Engineer: The surface this nanobody covers is a patch of strands and loops where aromatic and aliphatic side chains sit among charged ones. It belongs to a beta-xylosidase C-terminal concanavalin A-like domain-containing protein from leotiomyceta.

Target: MFQVRLVLCQIFLWAMSFAPTPHATSAESQWKWLNYNASAISPIGEVITIHTPPDTDIWRPSLEKDNFTAPYLYTSIPTANFESVKVTVQADWKTLFDQGGLVITFPERQGHNYLQWIKAGVEFTDGAPYLGVVGTDRLSDWSLSPMLQGADTGTASIEIVRDGADAWVYAIEGTTRRALRQVTWAFGEGCSEKMHVGIYAAKPTRESGEGHEFDTLAVTFKAFSLKTKS

Starting nanobody: QVQLVESGGGVVQPGRSLRLSCAASGFTVSDYITGWYRQAPGKQRELVAYIGFIRGTPRYADSVKGRFTISRDNSKNTMYLQMNSLKPEDTAVYYCARIEKGYPGDGYWGQGTQVTVSS

Analyst: Every structure and outcome here is computed, with no binder made or measured. Numbering is sequential along each chain, not by an antibody scheme. The parent sequence is the best design so far.

Engineer: If we introduce F53K/D106N, should we expect improvement?

Analyst: Yes, improvement is expected, and both swaps carry forward. In CDR2, position 53 only grazes target D126 either way, while in CDR3, position 106 loses a faint contact with target K65. The framework gains contacts with target T205, R206 and S208 but loses a salt bridge to E210. Neither swap can be credited alone.

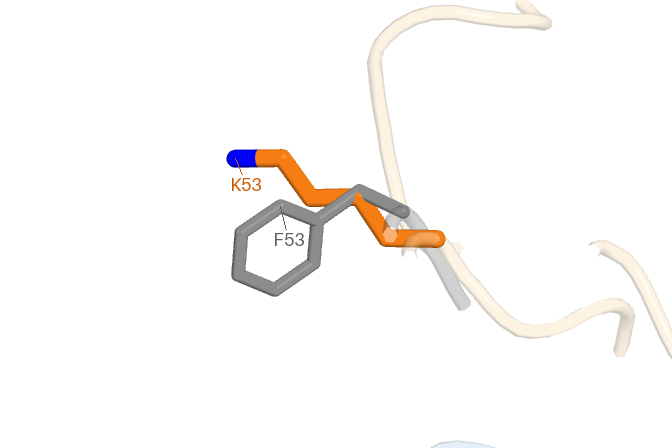
F53K, with the old side chain gray and the new orange; target residues, blue in other close-ups, are too distant to appear. In every panel, a dashed line is a polar contact in that particular model; the text goes by what most predictions agree on, which may be fewer bonds.

Engineer: Should G102I be avoided or adopted?

Analyst: Avoided, as predicted binding drops sharply. This CDR3 glycine brushes target D57 and W59, whereas isoleucine rests against target K65. The loop may need glycine's small size or flexibility.

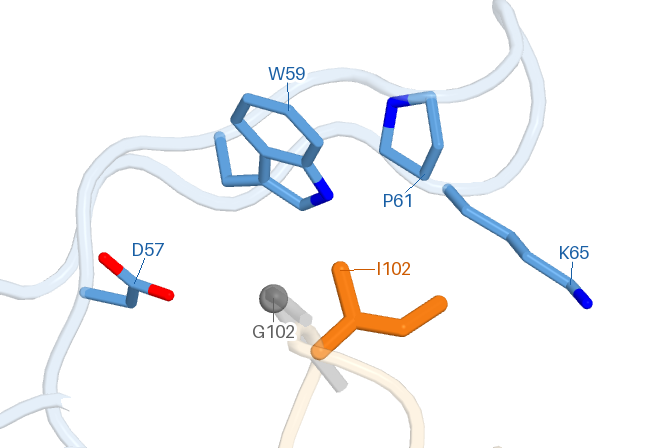
G102I with target D57, W59, P61 and K65.

Engineer: What is the expected outcome of K101P/G102A?

Analyst: Likely severely impaired. In the parent, CDR3's K101 lies against target W59, F97 and W142, forms a salt bridge with E123, and hydrogen-bonds to W59 through its backbone. The variant cannot be placed reliably, and either swap could be responsible.

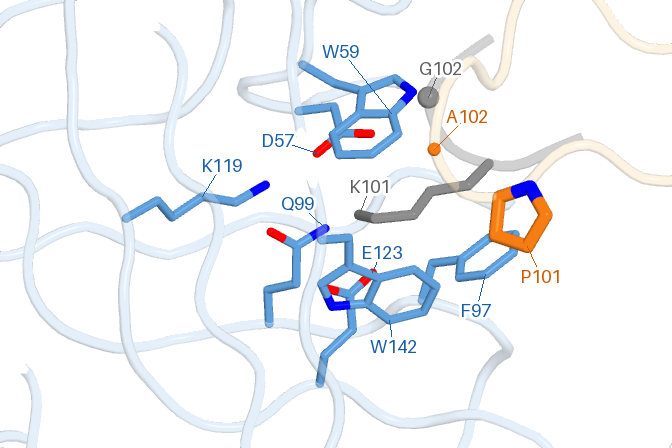
K101P/G102A laid onto the parent's pose, with target W59, F97, E123 and W142.

Engineer: How would R59D change engagement with the target?

Analyst: It strengthens predicted engagement and joins the parent sequence. Either residue at this CDR2 position touches target G127, but binder Y50 now hydrogen-bonds to the backbone of target D126 and G127, although some framework contacts go. A shorter, negative side chain near target K94 may let CDR2 settle better.

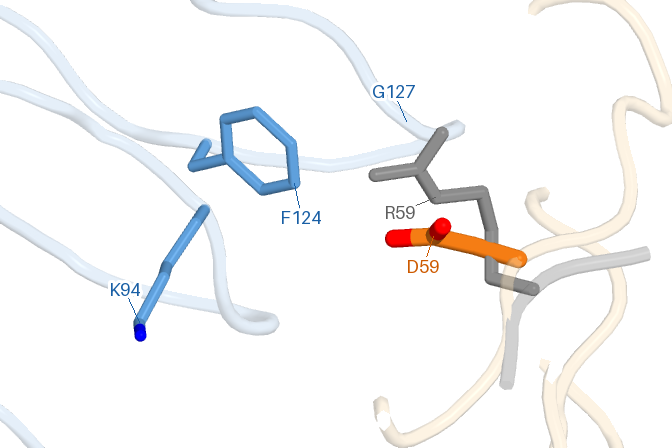
R59D with target K94, F124 and G127.

Engineer: Is the K101N design stronger or weaker than the parent?

Analyst: Far weaker in the prediction, with no dependable pose. This swap isolates the lysine. Asparagine has neither its reach along the target's aromatic rings nor a charge to pair with target E123, which probably explains the loss.

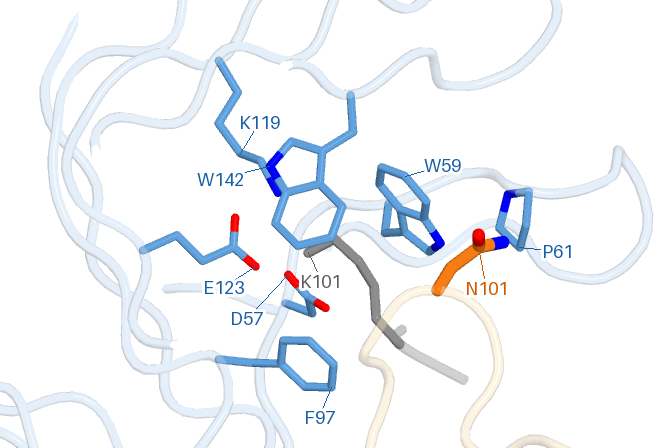
K101N laid onto the parent's pose, with target W59, F97, E123 and W142.

Engineer: Should we expect Y103D to improve the binder?

Analyst: No, expect no meaningful change, so the parent stays. The CDR3 tyrosine leans on target K65 and N67, while aspartate finds no lasting partner. Those tyrosine contacts apparently add little.

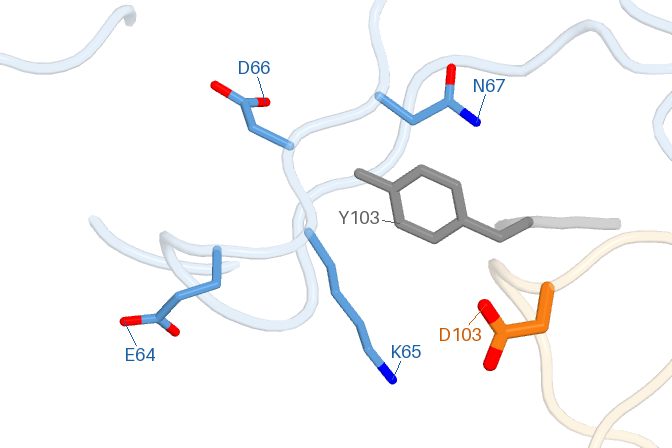
Y103D with target E64, K65, D66 and N67.

Engineer: Should we take K53F/D59R or avoid it?

Analyst: Avoid it, since predicted binding falls steeply. Restoring these starting residues costs position 53 its backbone hydrogen bond to target D126. Binder R59 gains a bond to target G127, but binder Y50 loses its bonds to that loop, and binder I54 leaves target L144. This fits the earlier benefit of D59, though phenylalanine may share the blame.

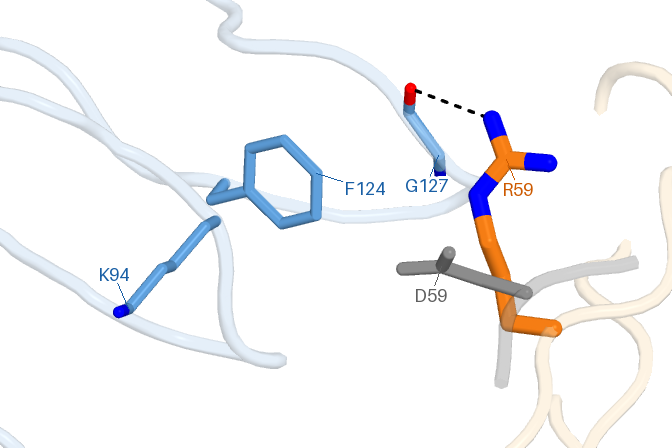
D59R with target K94, F124 and G127.

Engineer: How is Y103L expected to compare with the parent?

Analyst: Likely improved, and it carries forward. Leucine trades tyrosine's contacts with target K65 and N67 for packing against target D55 and P204, and binder Y50 gains packing with target D126. Since aspartate is neutral here, the benefit plausibly comes from leucine's fit rather than simply from removing the ring.

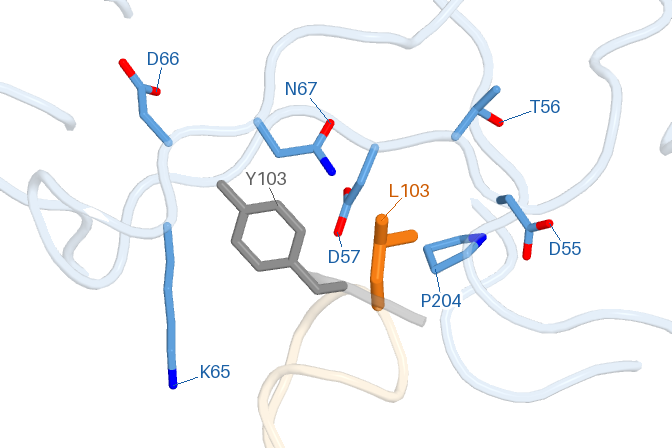
Y103L with target D55, K65, N67 and P204.

Engineer: What would Y50M/P104I do to engagement?

Analyst: It weakens modelled engagement. Methionine in CDR2 keeps the contact with target L96 but has no hydroxyl for the backbone of target D126 and G127. In CDR3, isoleucine loses proline's light touch on target P204. The missing hydrogen bonds are a plausible cause, though the swaps come together.

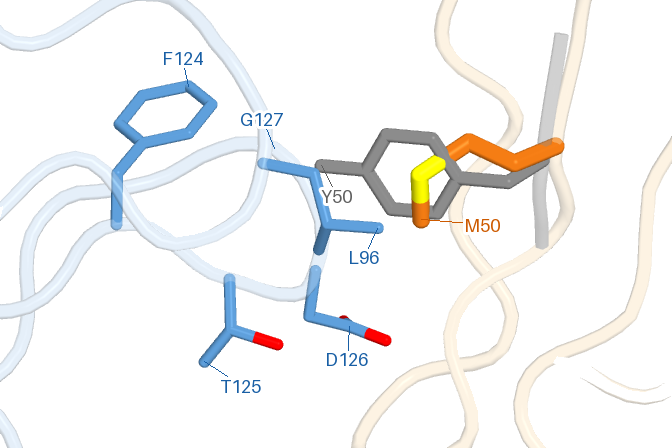
Y50M with target L96, D126 and G127.

Engineer: Does G52V make a stronger or weaker binder?

Analyst: Much weaker, by prediction. This CDR2 glycine hardly meets target D126, while valine presses against it, and binder Y50 loses both its packing and its hydrogen bond there. The added bulk seems to crowd out a better interaction.

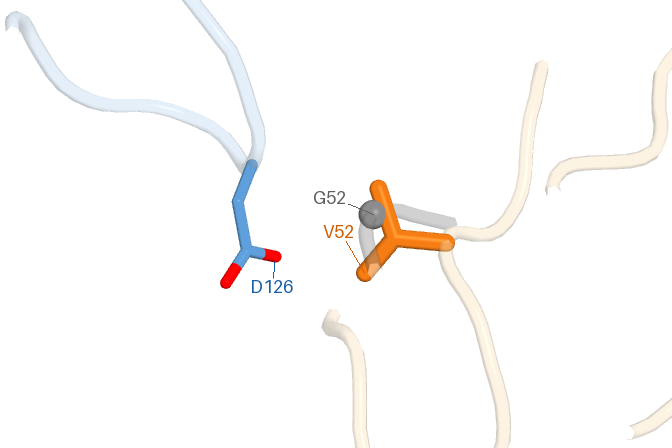
G52V with target D126.

Engineer: If we introduce T57A/L103R, should binding improve?

Analyst: No, expect a decline. Alanine in CDR2 stays against target D126 and adds a backbone hydrogen bond. Arginine moves to target P61, giving up leucine's contacts with target D55 and P204. That lost packing may be the cost, but neither swap is isolated.

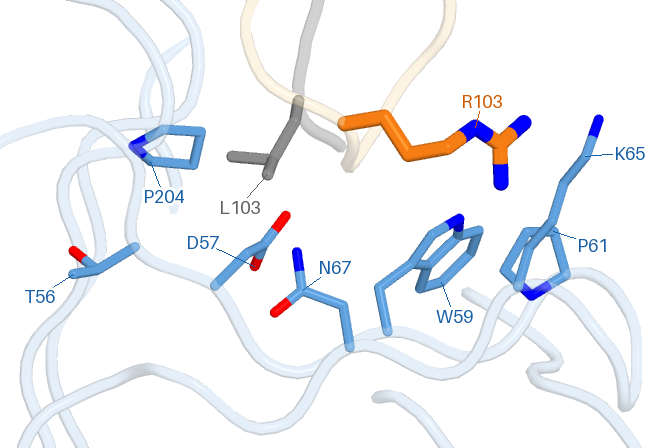
L103R with target D57, W59, P61 and P204.

Engineer: Is K101F one to keep or avoid?

Analyst: One to avoid, with a large drop in predicted binding and no reliable pose. A ring might seem suited to target W59, F97 and W142, but it cannot replace the salt bridge to E123. The site appears to want a slender chain with a positive tip.

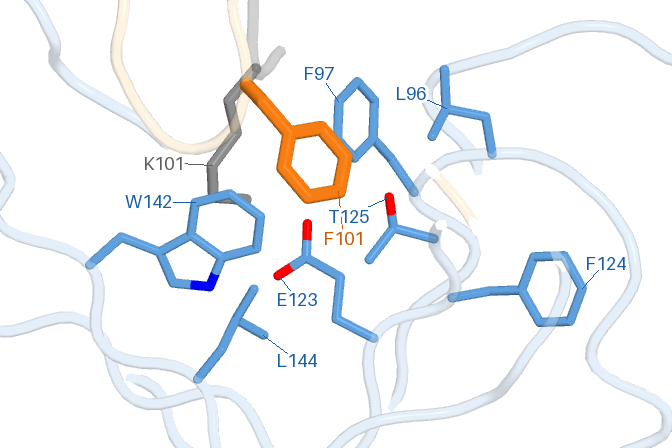
K101F laid onto the parent's pose, with target F97, E123 and W142.

Engineer: What should we expect from G52Y/K101I?

Analyst: Likely much poorer binding. The design has no trustworthy pose from which to read contacts. It adds bulk beside target D126 and removes the charge paired with target E123. Single swaps at both positions fare badly, so either change might suffice.

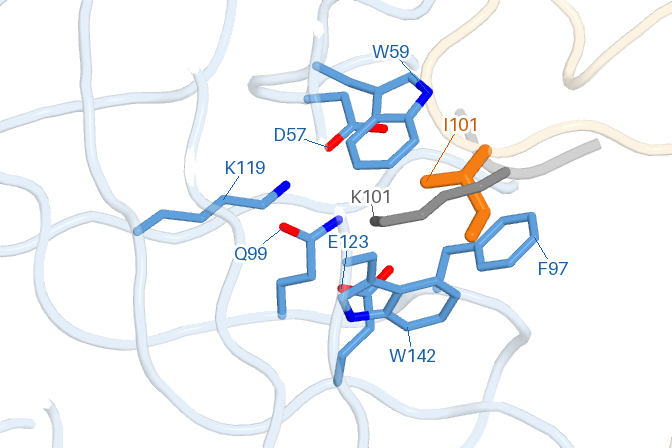
K101I with target W59, F97, E123 and W142.

Engineer: How would P104L affect engagement?

Analyst: It leaves predicted engagement about unchanged, and proline stays. Proline only skims target P204, and leucine holds no steady contact. Neighbouring binder L103 picks up target D57 and N67 without a clear benefit.

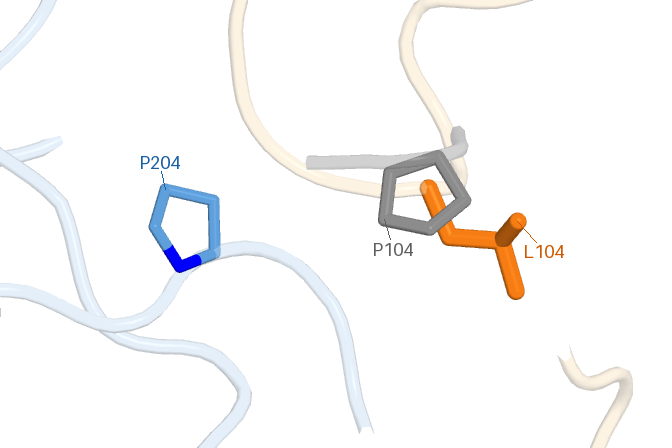
P104L with target P204.

Engineer: Is the K53A design stronger or weaker?

Analyst: Neither. It is predicted to be on par, so the parent stands. Both residues hydrogen-bond to target D126 through their backbone, suggesting that the lysine side chain is dispensable.

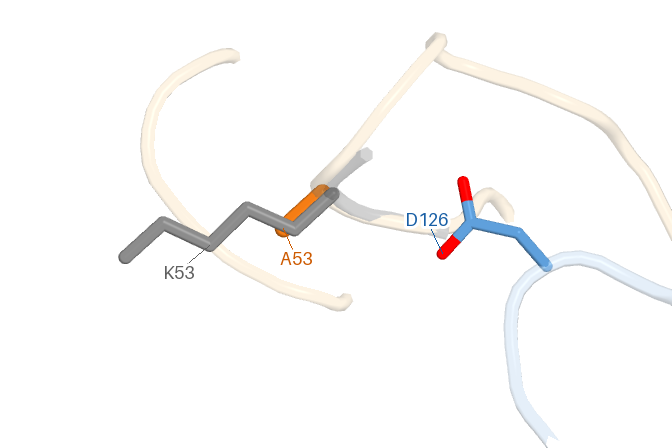
K53A with target D126.

Engineer: Which design is best overall?

Analyst: The one carrying F53K/R59D/Y103L/D106N. It is predicted to bind far better than the start, with a confidently modelled interface.

Final sequence: QVQLVESGGGVVQPGRSLRLSCAASGFTVSDYITGWYRQAPGKQRELVAYIGKIRGTPDYADSVKGRFTISRDNSKNTMYLQMNSLKPEDTAVYYCARIEKGLPGNGYWGQGTQVTVSS

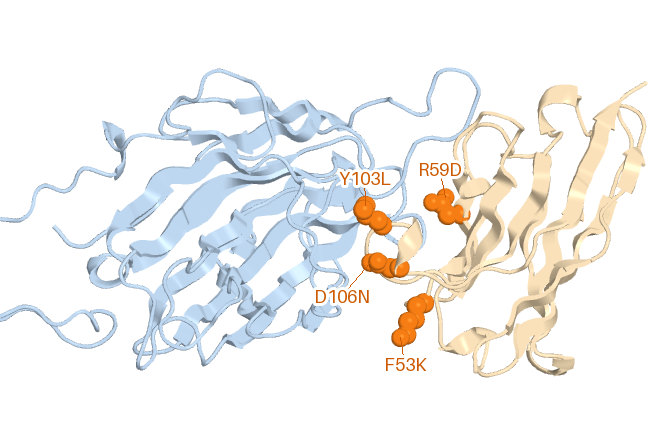
The final complex, with the target pale blue, the binder pale orange and side chains that differ from the start as orange spheres.

Engineer: What does this target want from a binder?

Analyst: The predictions favor lysine at binder position 101, lying among target W59, F97 and W142 and pairing with E123, despite the like charge of target K119 nearby. Around target D126 and G127, they favor a CDR2 with tyrosine at 50 for hydrogen bonds, glycine at 52 for room, and aspartate over arginine at 59. Leucine at 103 suits target D55 and P204.

Binder I33, L47, I54 and I99 add hydrophobic packing, and the framework holds the target loop from T205 to E210, though no swap tests these contacts. Alanine at binder position 53 and leucine at 104 appear tolerated. The predictions argue against replacing binder K101 or adding bulk at G52 or G102 and, less certainly, against methionine at 50 or arginine at 103.